The target was eukaryotic translation initiation factor 4C.

Target sequence: MPKNKGKGGKNRRRGKNENESEKRELVFKEDGQEYAQVIKMLGNGRLEAMCFDGTKRLCHIRGKLRKKVWINTSDIILVGLRDYQDNKADVILKYNADEARSLKAYGELPEHDETVTLGDED

Starting nanobody, numbered sequentially along the chain: QVQLVETGGGSVQAGDSLTLSCAASERTSNIVSIGWYRQVPGKEREPVAALYLSGGVTNYADSVEGRFTISRDNAKNTMYLRMSSLKPEDTAVYYCAAEIQVELFVTETYWGQGTQVTVSS

Computed backbone of the complex, before any changes:
Amino acid sequence: MPKNKGKGGKNRRRGKNENESEKRELVFKEDGQEYAQVIKMLGNGRLEAMCFDGTKRLCHIRGKLRKKVWINTSDIILVGLRDYQDNKADVILKYNADEARSLKAYGELPEHDETVTLGDED
Amino acid sequence: QVQLVETGGGSVQAGDSLTLSCAASERTSNIVSIGWYRQVPGKEREPVAALYLSGGVTNYADSVEGRFTISRDNAKNTMYLRMSSLKPEDTAVYYCAAEIQVELFVTETYWGQGTQVTVSS
């Protein structure tokens, strides 16, 4: 909560709780990486994702990541692009709900469907 | 908020079968996946089985492949894990989970409270 976070900014010794900022460090994309939304799970550690550079890619989920969390349709992920296979990528991490909201707030992801603002729907 | 309630846990002998149920408190069309995890005290929780509702794709942990089956009954808003040929190493607390899209680009995972499965040999 915004008011509590302002109050809790000086509580570093108790800052191991979920409200402290360093516990939730947001990872931004770097060169050779892209944000993507999962479109379809393909099984065997593979998925199809729409990367926000406009390219649909086949992505591989490393076994250690698969052991900790299931990645599903609609999840926002960070992928590492491959030098010579632009239609393929490797999943680096899955963003949780709070991280996805933060990415939206920073302008890294679209905030809403732009077609609605033009009034061309029924 | 959707709530998940597991039932069907208990104590059985090695080689027996057991079916876990997970009932959702309300029907929702925003579920993107359902799944089962398990946790042995002192270890990390691990995925066991998942059902991705788009396309009906299933995925299983290697240790349960061929013995466990995940399924869903849409009419009852209930999902199941049928566990056969149970082994002592299947002893754990089993949690059901649902991943729900709550906003554009935002999904949340909802967890049940867990049900104990104990396999004696």
């Amino acid at each position: 909560m915004p008011k509590n976070k302002g109050k809790g900014g000086k509580n570093r010794r108790r800052g191991k709780n979920e409200n402290e900022s360093e516990k939730r460090e947001l990872v931004f994309k770097e060169d050779g990486q892209e944000y993507a939304q999962v479109i379809k799970m393909l099984g065997n550690g593979r998925l199809e994702a729409m990367c926000f550079d406009g390219t649909k890619r086949l992505c591989h989920i490393r076994g250690k990541l698969r052991k900790k969390v299931w990645i599903n349709t609609s999840d926002i992920i960070l992928v590492g692009l491959r030098d010579y296979q632009d239609n393929k990528a490797d999943v680096i991490l899955k963003y949780n709900a709070d991280e996805a909201r933060s990415l939206k707030a920073y302008g890294e992801l679209p905030e809403h469907d732009e077609t609605v603002t033009l009034g061309d729907e029924d | 908020q959707v709530q998940l309630v597991e039932t069907g846990g208990g104590s059985v002998q090695a080689g027996d079968s057991l079916t876990l149920s997970c009932a959702a408190s309300e029907r929702t069309s925003n579920i993107v996946s359902i799944g089962w995890y398990r946790q042995v005290p002192g270890k990390e929780r691990e995925p066991v089985a998942a059902l991705y509702l788009s396309g009906g794709v299933t995925n299983y942990a290697d240790s349960v492949e061929g013995r466990f089956t995940i399924s869903r009954d849409n009419a009852k808003n209930t999902m199941y894990l049928r566990m056969s040929s149970l082994k002592p190493e299947d002893t754990a607390v089993y949690y059901c989970a649902a991943e729900i899209q709550v906003e554009l680009f935002v999904t949340e995972t909802y967890w049940g409270q867990g049900t104990q499965v104990t396999v004696s040999s």

All structures and changes in binding described here were predicted by computation, and none was measured.

The first candidate changed the starting nanobody from N to Q at position 59 and E to Y at position 103, and computed binding went down sharply. N59, in CDR2, had rested against target W70, while E103, in CDR3, had formed salt bridges with target R101 and K104. Losing that negative charge may have mattered, but no reliable complex was predicted, and the starting design remained the parent.

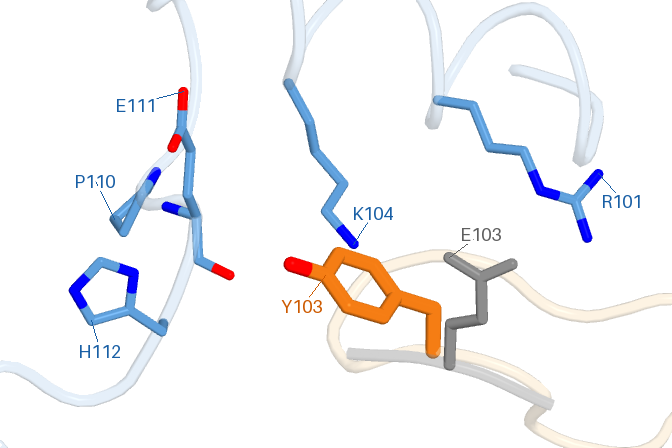
E to Y at position 103, overlaid on the parent's pose near target R101 and K104, with the old side chain gray, the new one orange and target residues blue. Throughout, dashed lines are the polar contacts of just the one model drawn; only those that persist from model to model count as bonds in the text.

With A to Y at position 50 and T to H at position 107, predicted affinity was essentially unchanged. Y50 lay against target W70, as alanine had. H107 kept the hydrogen bond to target D75 and added one to the S74 backbone, while binder E108 lost contact with target A97. The larger side chains fitted but were not retained.

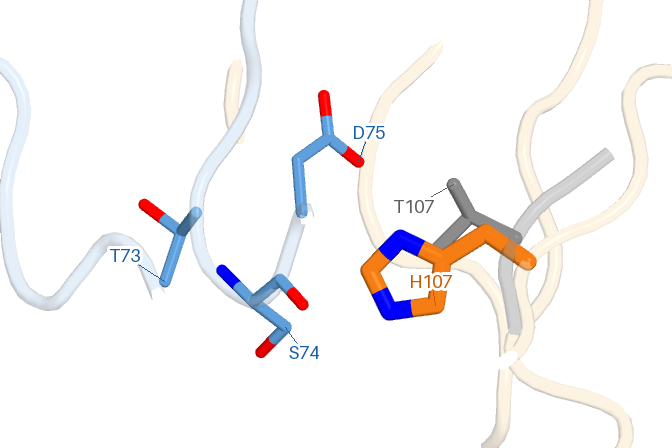
T to H at position 107, beside target T73, S74 and D75.

Substituting V to I at position 32 and S to N at position 54 also left computed binding level. In CDR1, I32 settled against target T73, which valine had only grazed, whereas N54 in CDR2 made no lasting contact. The parent was kept.

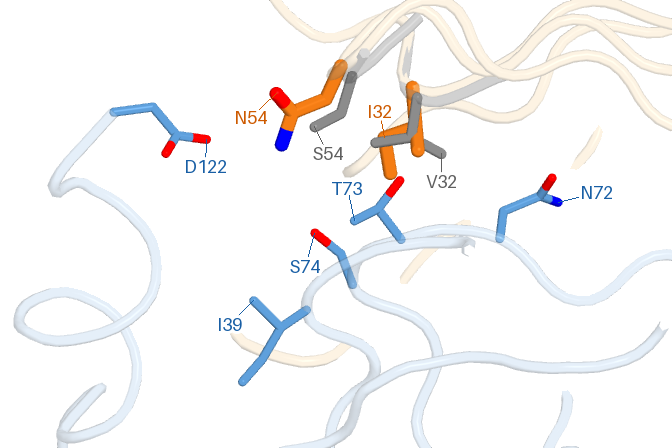
V to I at position 32 and S to N at position 54, near target N72, T73 and S74.

A candidate with Y to S at position 52 and E to W at position 103 scored far below the parent. Serine removed the CDR2 ring that had lain against target M41 and N72, and tryptophan removed the charge facing target R101 and K104. No dependable pose emerged, and either loss could have been responsible.

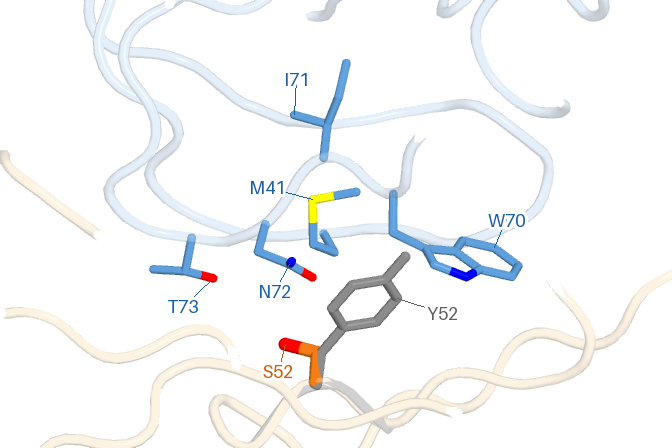
Y to S at position 52, overlaid on the parent's pose near target M41 and N72.

The single substitution L to R at position 104 made the modelled interaction weaker. The CDR3 leucine had contacted target H112 and hydrogen-bonded through its backbone to target K104. The arginine variant could not be placed with confidence, leaving the cause unclear, and it was dropped.

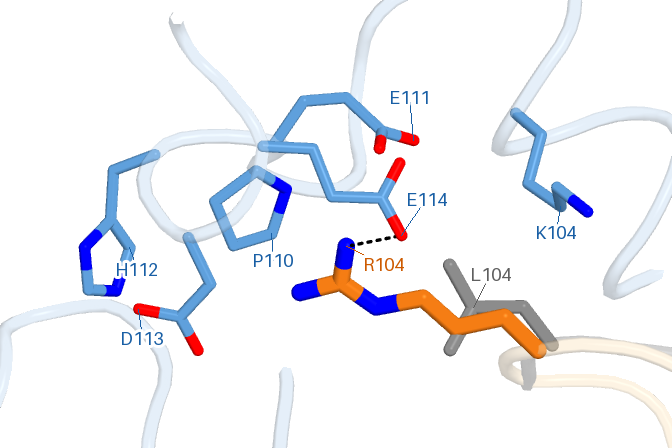
L to R at position 104, near target K104, H112 and D113.

Combining Y to F at position 52, F to V at position 105 and T to S at position 107 gave much lower predicted affinity. Binder F105 had nestled among target Q37, F52, I76, L109 and P110, a largely hydrophobic patch that valine would probably underfill. The other substitutions trimmed a hydroxyl and a methyl group. The binding geometry was uncertain, and the effects could not be separated.

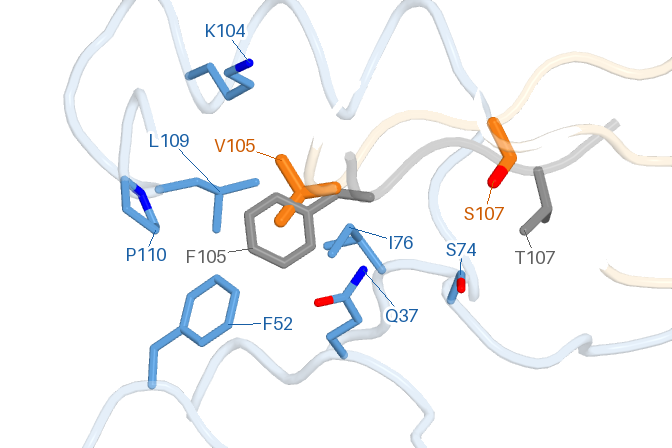
F to V at position 105 and T to S at position 107, with target F52, S74, I76 and P110.

Computed binding fell steeply with Y to V at position 52, F to Q at position 105 and V to Y at position 106. Glutamine put a polar group where the F105 ring had been, and tyrosine added bulk where V106 had met the target helix at A97 and R101. Either might have disturbed CDR3, though no credible pose was available to show it.

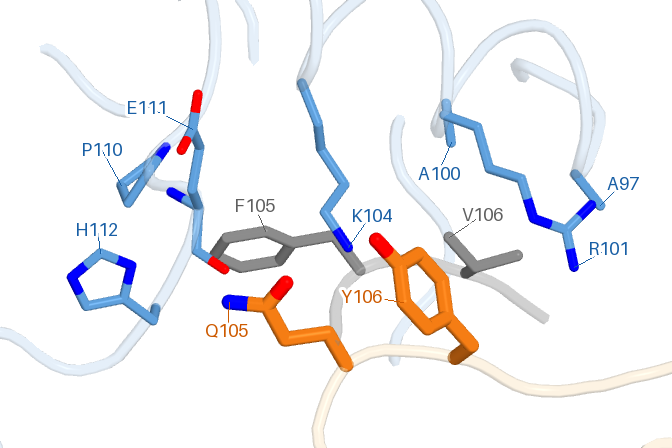
F to Q at position 105 and V to Y at position 106, overlaid on the parent's pose near target A97, R101 and P110.

The candidate carrying E to G at position 99 and T to G at position 107 scored about level with the parent and was not kept. E99 had hydrogen-bonded to target N72 and paired with K94, but also sat near the like-charged D75. G99 only brushed N72, and G107 gave up threonine's contacts with target S74 and D75. Relief of repulsion may have offset these losses.

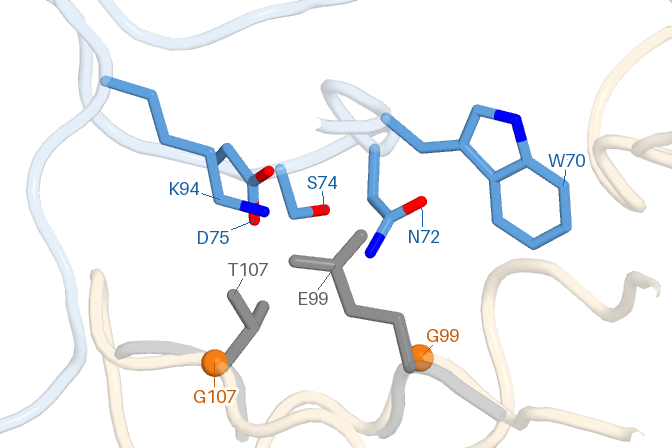
E to G at position 99 and T to G at position 107, near target N72, S74, D75 and K94.

With Y to D at position 52, S to D at position 54 and V to D at position 106, the modelled interaction became much weaker. Y52 and V106 had lain against target M41 and A97, respectively, and burying carboxylates beside such nonpolar groups is generally costly. This remained an inference, as the complex was poorly defined.

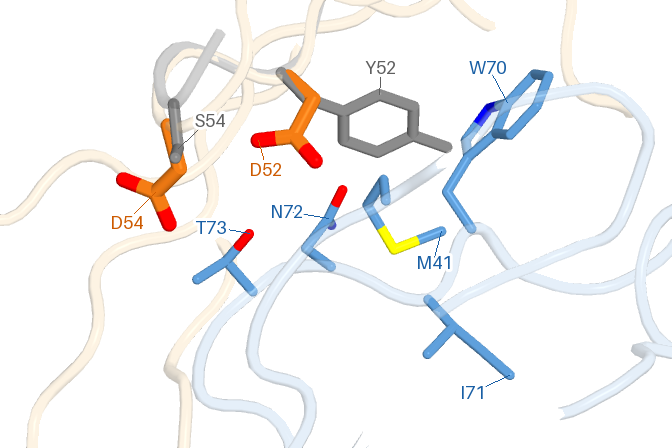
Y to D at position 52 and S to D at position 54, overlaid on the parent's pose near target M41, N72 and T73.

Predicted affinity was far lower for Y to W at position 52, F to Y at position 105 and V to Y at position 106. Each enlarged a side chain already touching the target, and Y105 brought a hydroxyl to the patch around target F52 and I76. Crowding was plausible, but no trustworthy pose was obtained.

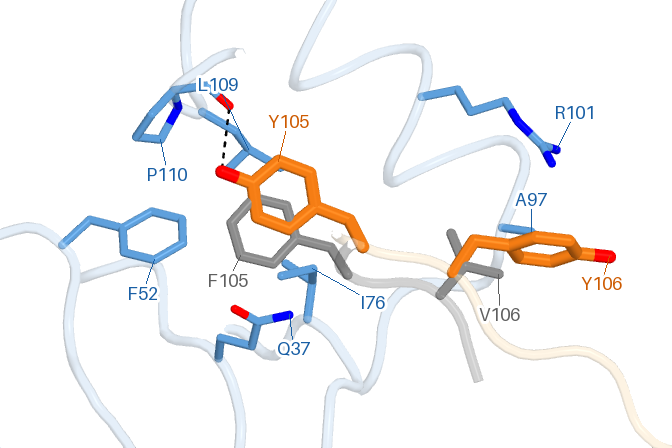
F to Y at position 105 and V to Y at position 106, with target F52, I76, A97 and R101.

Pairing Q to N at position 101 with F to I at position 105 sent computed binding down heavily. The shorter asparagine may have been unable to repeat the hydrogen bond from binder Q101 to target S74, and isoleucine lacked phenylalanine's broad, flat surface. The arrangement was again unresolved, and the starting design was still the parent.

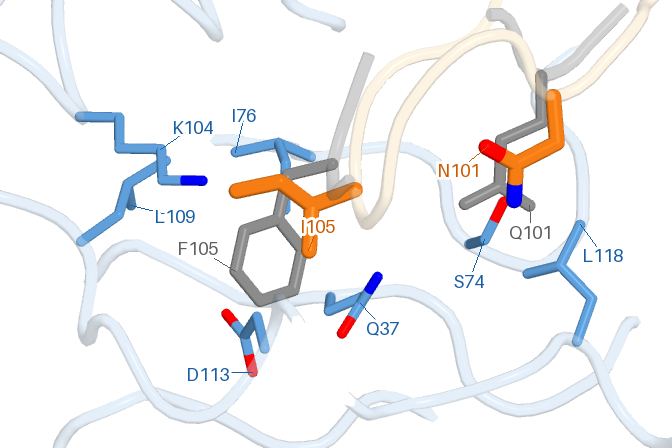
Q to N at position 101 and F to I at position 105, near target Q37, S74 and I76.

On its own, E to S at position 99 strengthened the modelled interaction. Serine kept the hydrogen bond and packing with target N72, which glycine had largely lost, while shedding the charge near D75. Removing that repulsion apparently outweighed losing the salt bridge to target K94. This candidate became the parent.

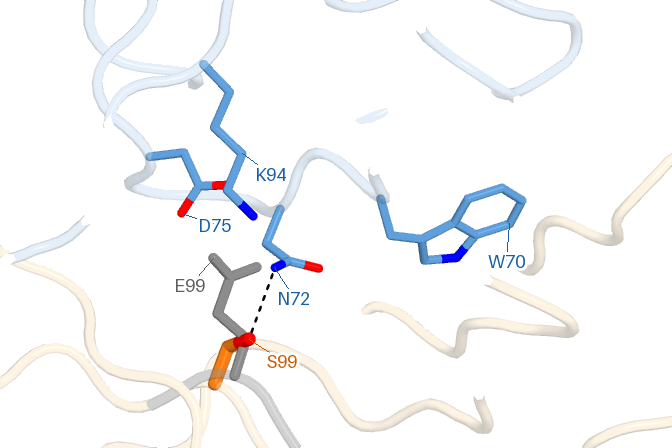
E to S at position 99, with target N72, D75 and K94.

The candidate with V to T at position 32 and Y to Q at position 52 scored far above that parent and replaced it. T32 hydrogen-bonded to the backbone of target T73. Q52 gave up tyrosine's bond to the target I71 backbone but stayed against M41 and N72, and it formed hydrogen bonds to N72 and to both the side chain and backbone of T73. Although binder S99 no longer packed against N72, the flexible amide appeared well matched to this polar loop.

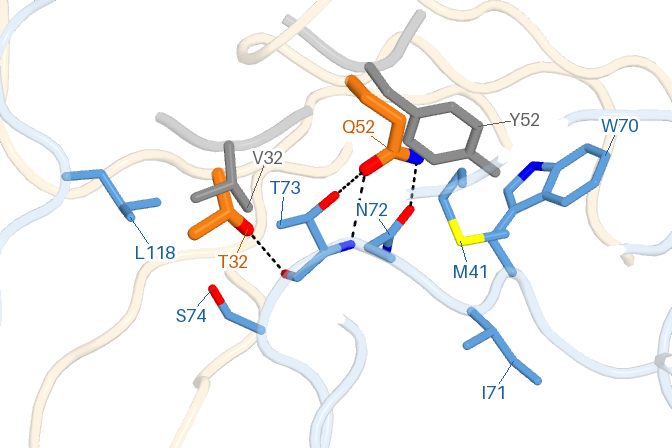
V to T at position 32 and Y to Q at position 52, with target M41, N72 and T73.

Predicted affinity was lower after A to V at position 50 and L to K at position 53, and both were discarded. Position 53 had no stable contact before or after. V50 lost alanine's contact with target W70, and in the binder framework Y37 lost its bond to the W70 backbone while P47 parted from target K67 and K68. Since tyrosine had been accommodated at position 50, valine's branching seemed a likelier problem than its size.

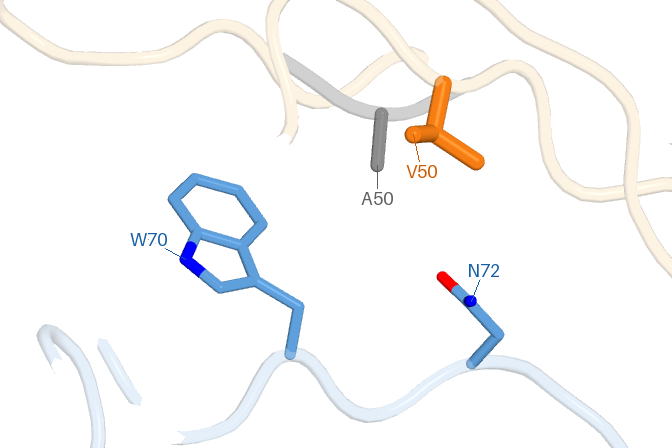
A to V at position 50, near target W70 and N72.

Introducing S to N at position 33 and T to P at position 107 made the modelled interaction far weaker, so the parent stood. N33 exchanged serine's hydrogen bond to target N72 for one to the T73 backbone, and binder Q52 stopped packing against N72. P107 rested on target D75, and binder Q101 gained a bond to target Q37. A looser hold on N72 or a proline-constrained CDR3 could have explained the drop.

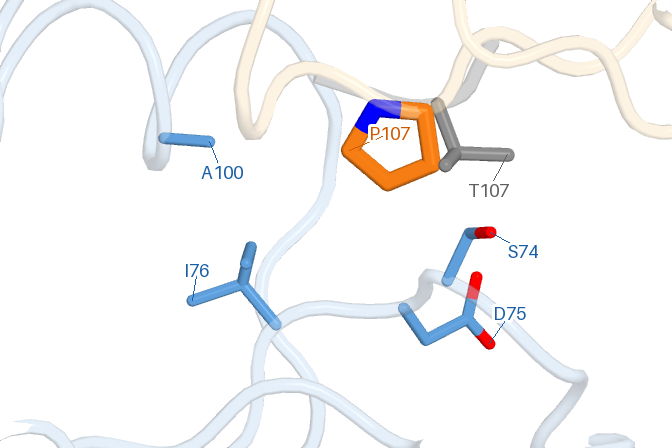
T to P at position 107, beside target S74 and D75.

Computed binding went up with N to G at position 59, L to R at position 104 and V to I at position 106, and all were carried forward. G59 nearly lost touch with target W70. R104 left target H112 and K104 to lie against the acidic D113 and bond through its backbone to Q37, while I106 extended the helix contact to target A100. Binder Q101 and T107 engaged target S74, although E103 lost its salt bridge to target R101. Arginine alone had scored below an earlier parent, so any benefit from it probably depended on other substitutions.

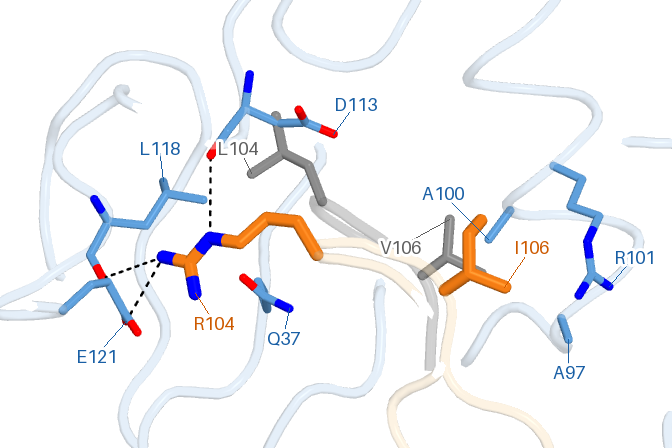
L to R at position 104 and V to I at position 106, with target Q37, A97, A100, R101 and D113.

Reverting T to V at position 32 made no appreciable difference to predicted affinity, and threonine was retained. Valine lost the hydrogen bond to the target T73 backbone and only skimmed T73 and S74. That bond therefore seemed dispensable, suggesting that Q52 had supplied most of the earlier gain.

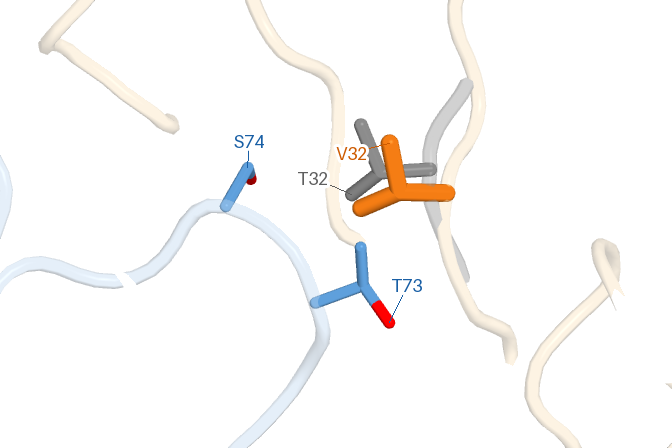
T to V at position 32, near target T73 and S74.

The best design overall carried T32, Q52, G59, S99, R104 and I106. It scored far above the starting nanobody, and its interface was predicted with confidence.

Final sequence: QVQLVETGGGSVQAGDSLTLSCAASERTSNITSIGWYRQVPGKEREPVAALQLSGGVTGYADSVEGRFTISRDNAKNTMYLRMSSLKPEDTAVYYCAASIQVERFITETYWGQGTQVTVSS

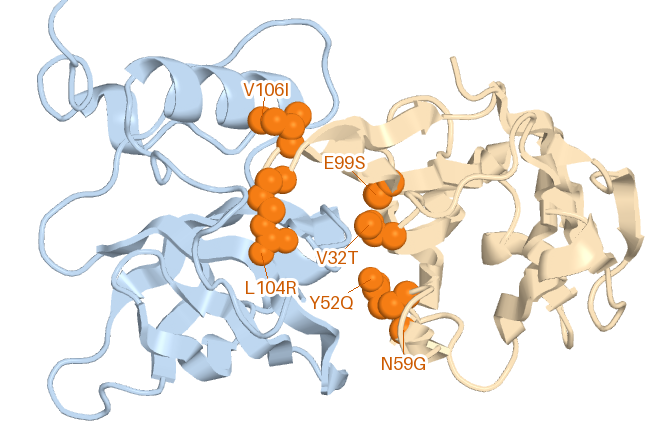
The whole final complex, with the target pale blue, the binder pale orange and side chains differing from the start as orange spheres.

The predictions favored a binder that covered target W70 with Y37, P47 and A50 and met the N72–T73 loop with uncharged hydrogen-bonding side chains: serine at positions 33 and 99, and glutamine at 52. In CDR3, they favored phenylalanine at 105 against target F52, I76 and P110, a medium-sized aliphatic residue at 106 against A97 and A100, and acids at 103 and 108 facing target K104 and R101. Binder positions 32 and 107 tolerated several side chains, whereas arginine at 104 appeared to depend on context. The clearest feature to avoid was negative charge at position 99, near target D75. Replacing binder F105 or E103, or introducing V50, N33, Y106, D106 or P107, also accompanied lower predicted affinity, although each was tested only alongside other substitutions.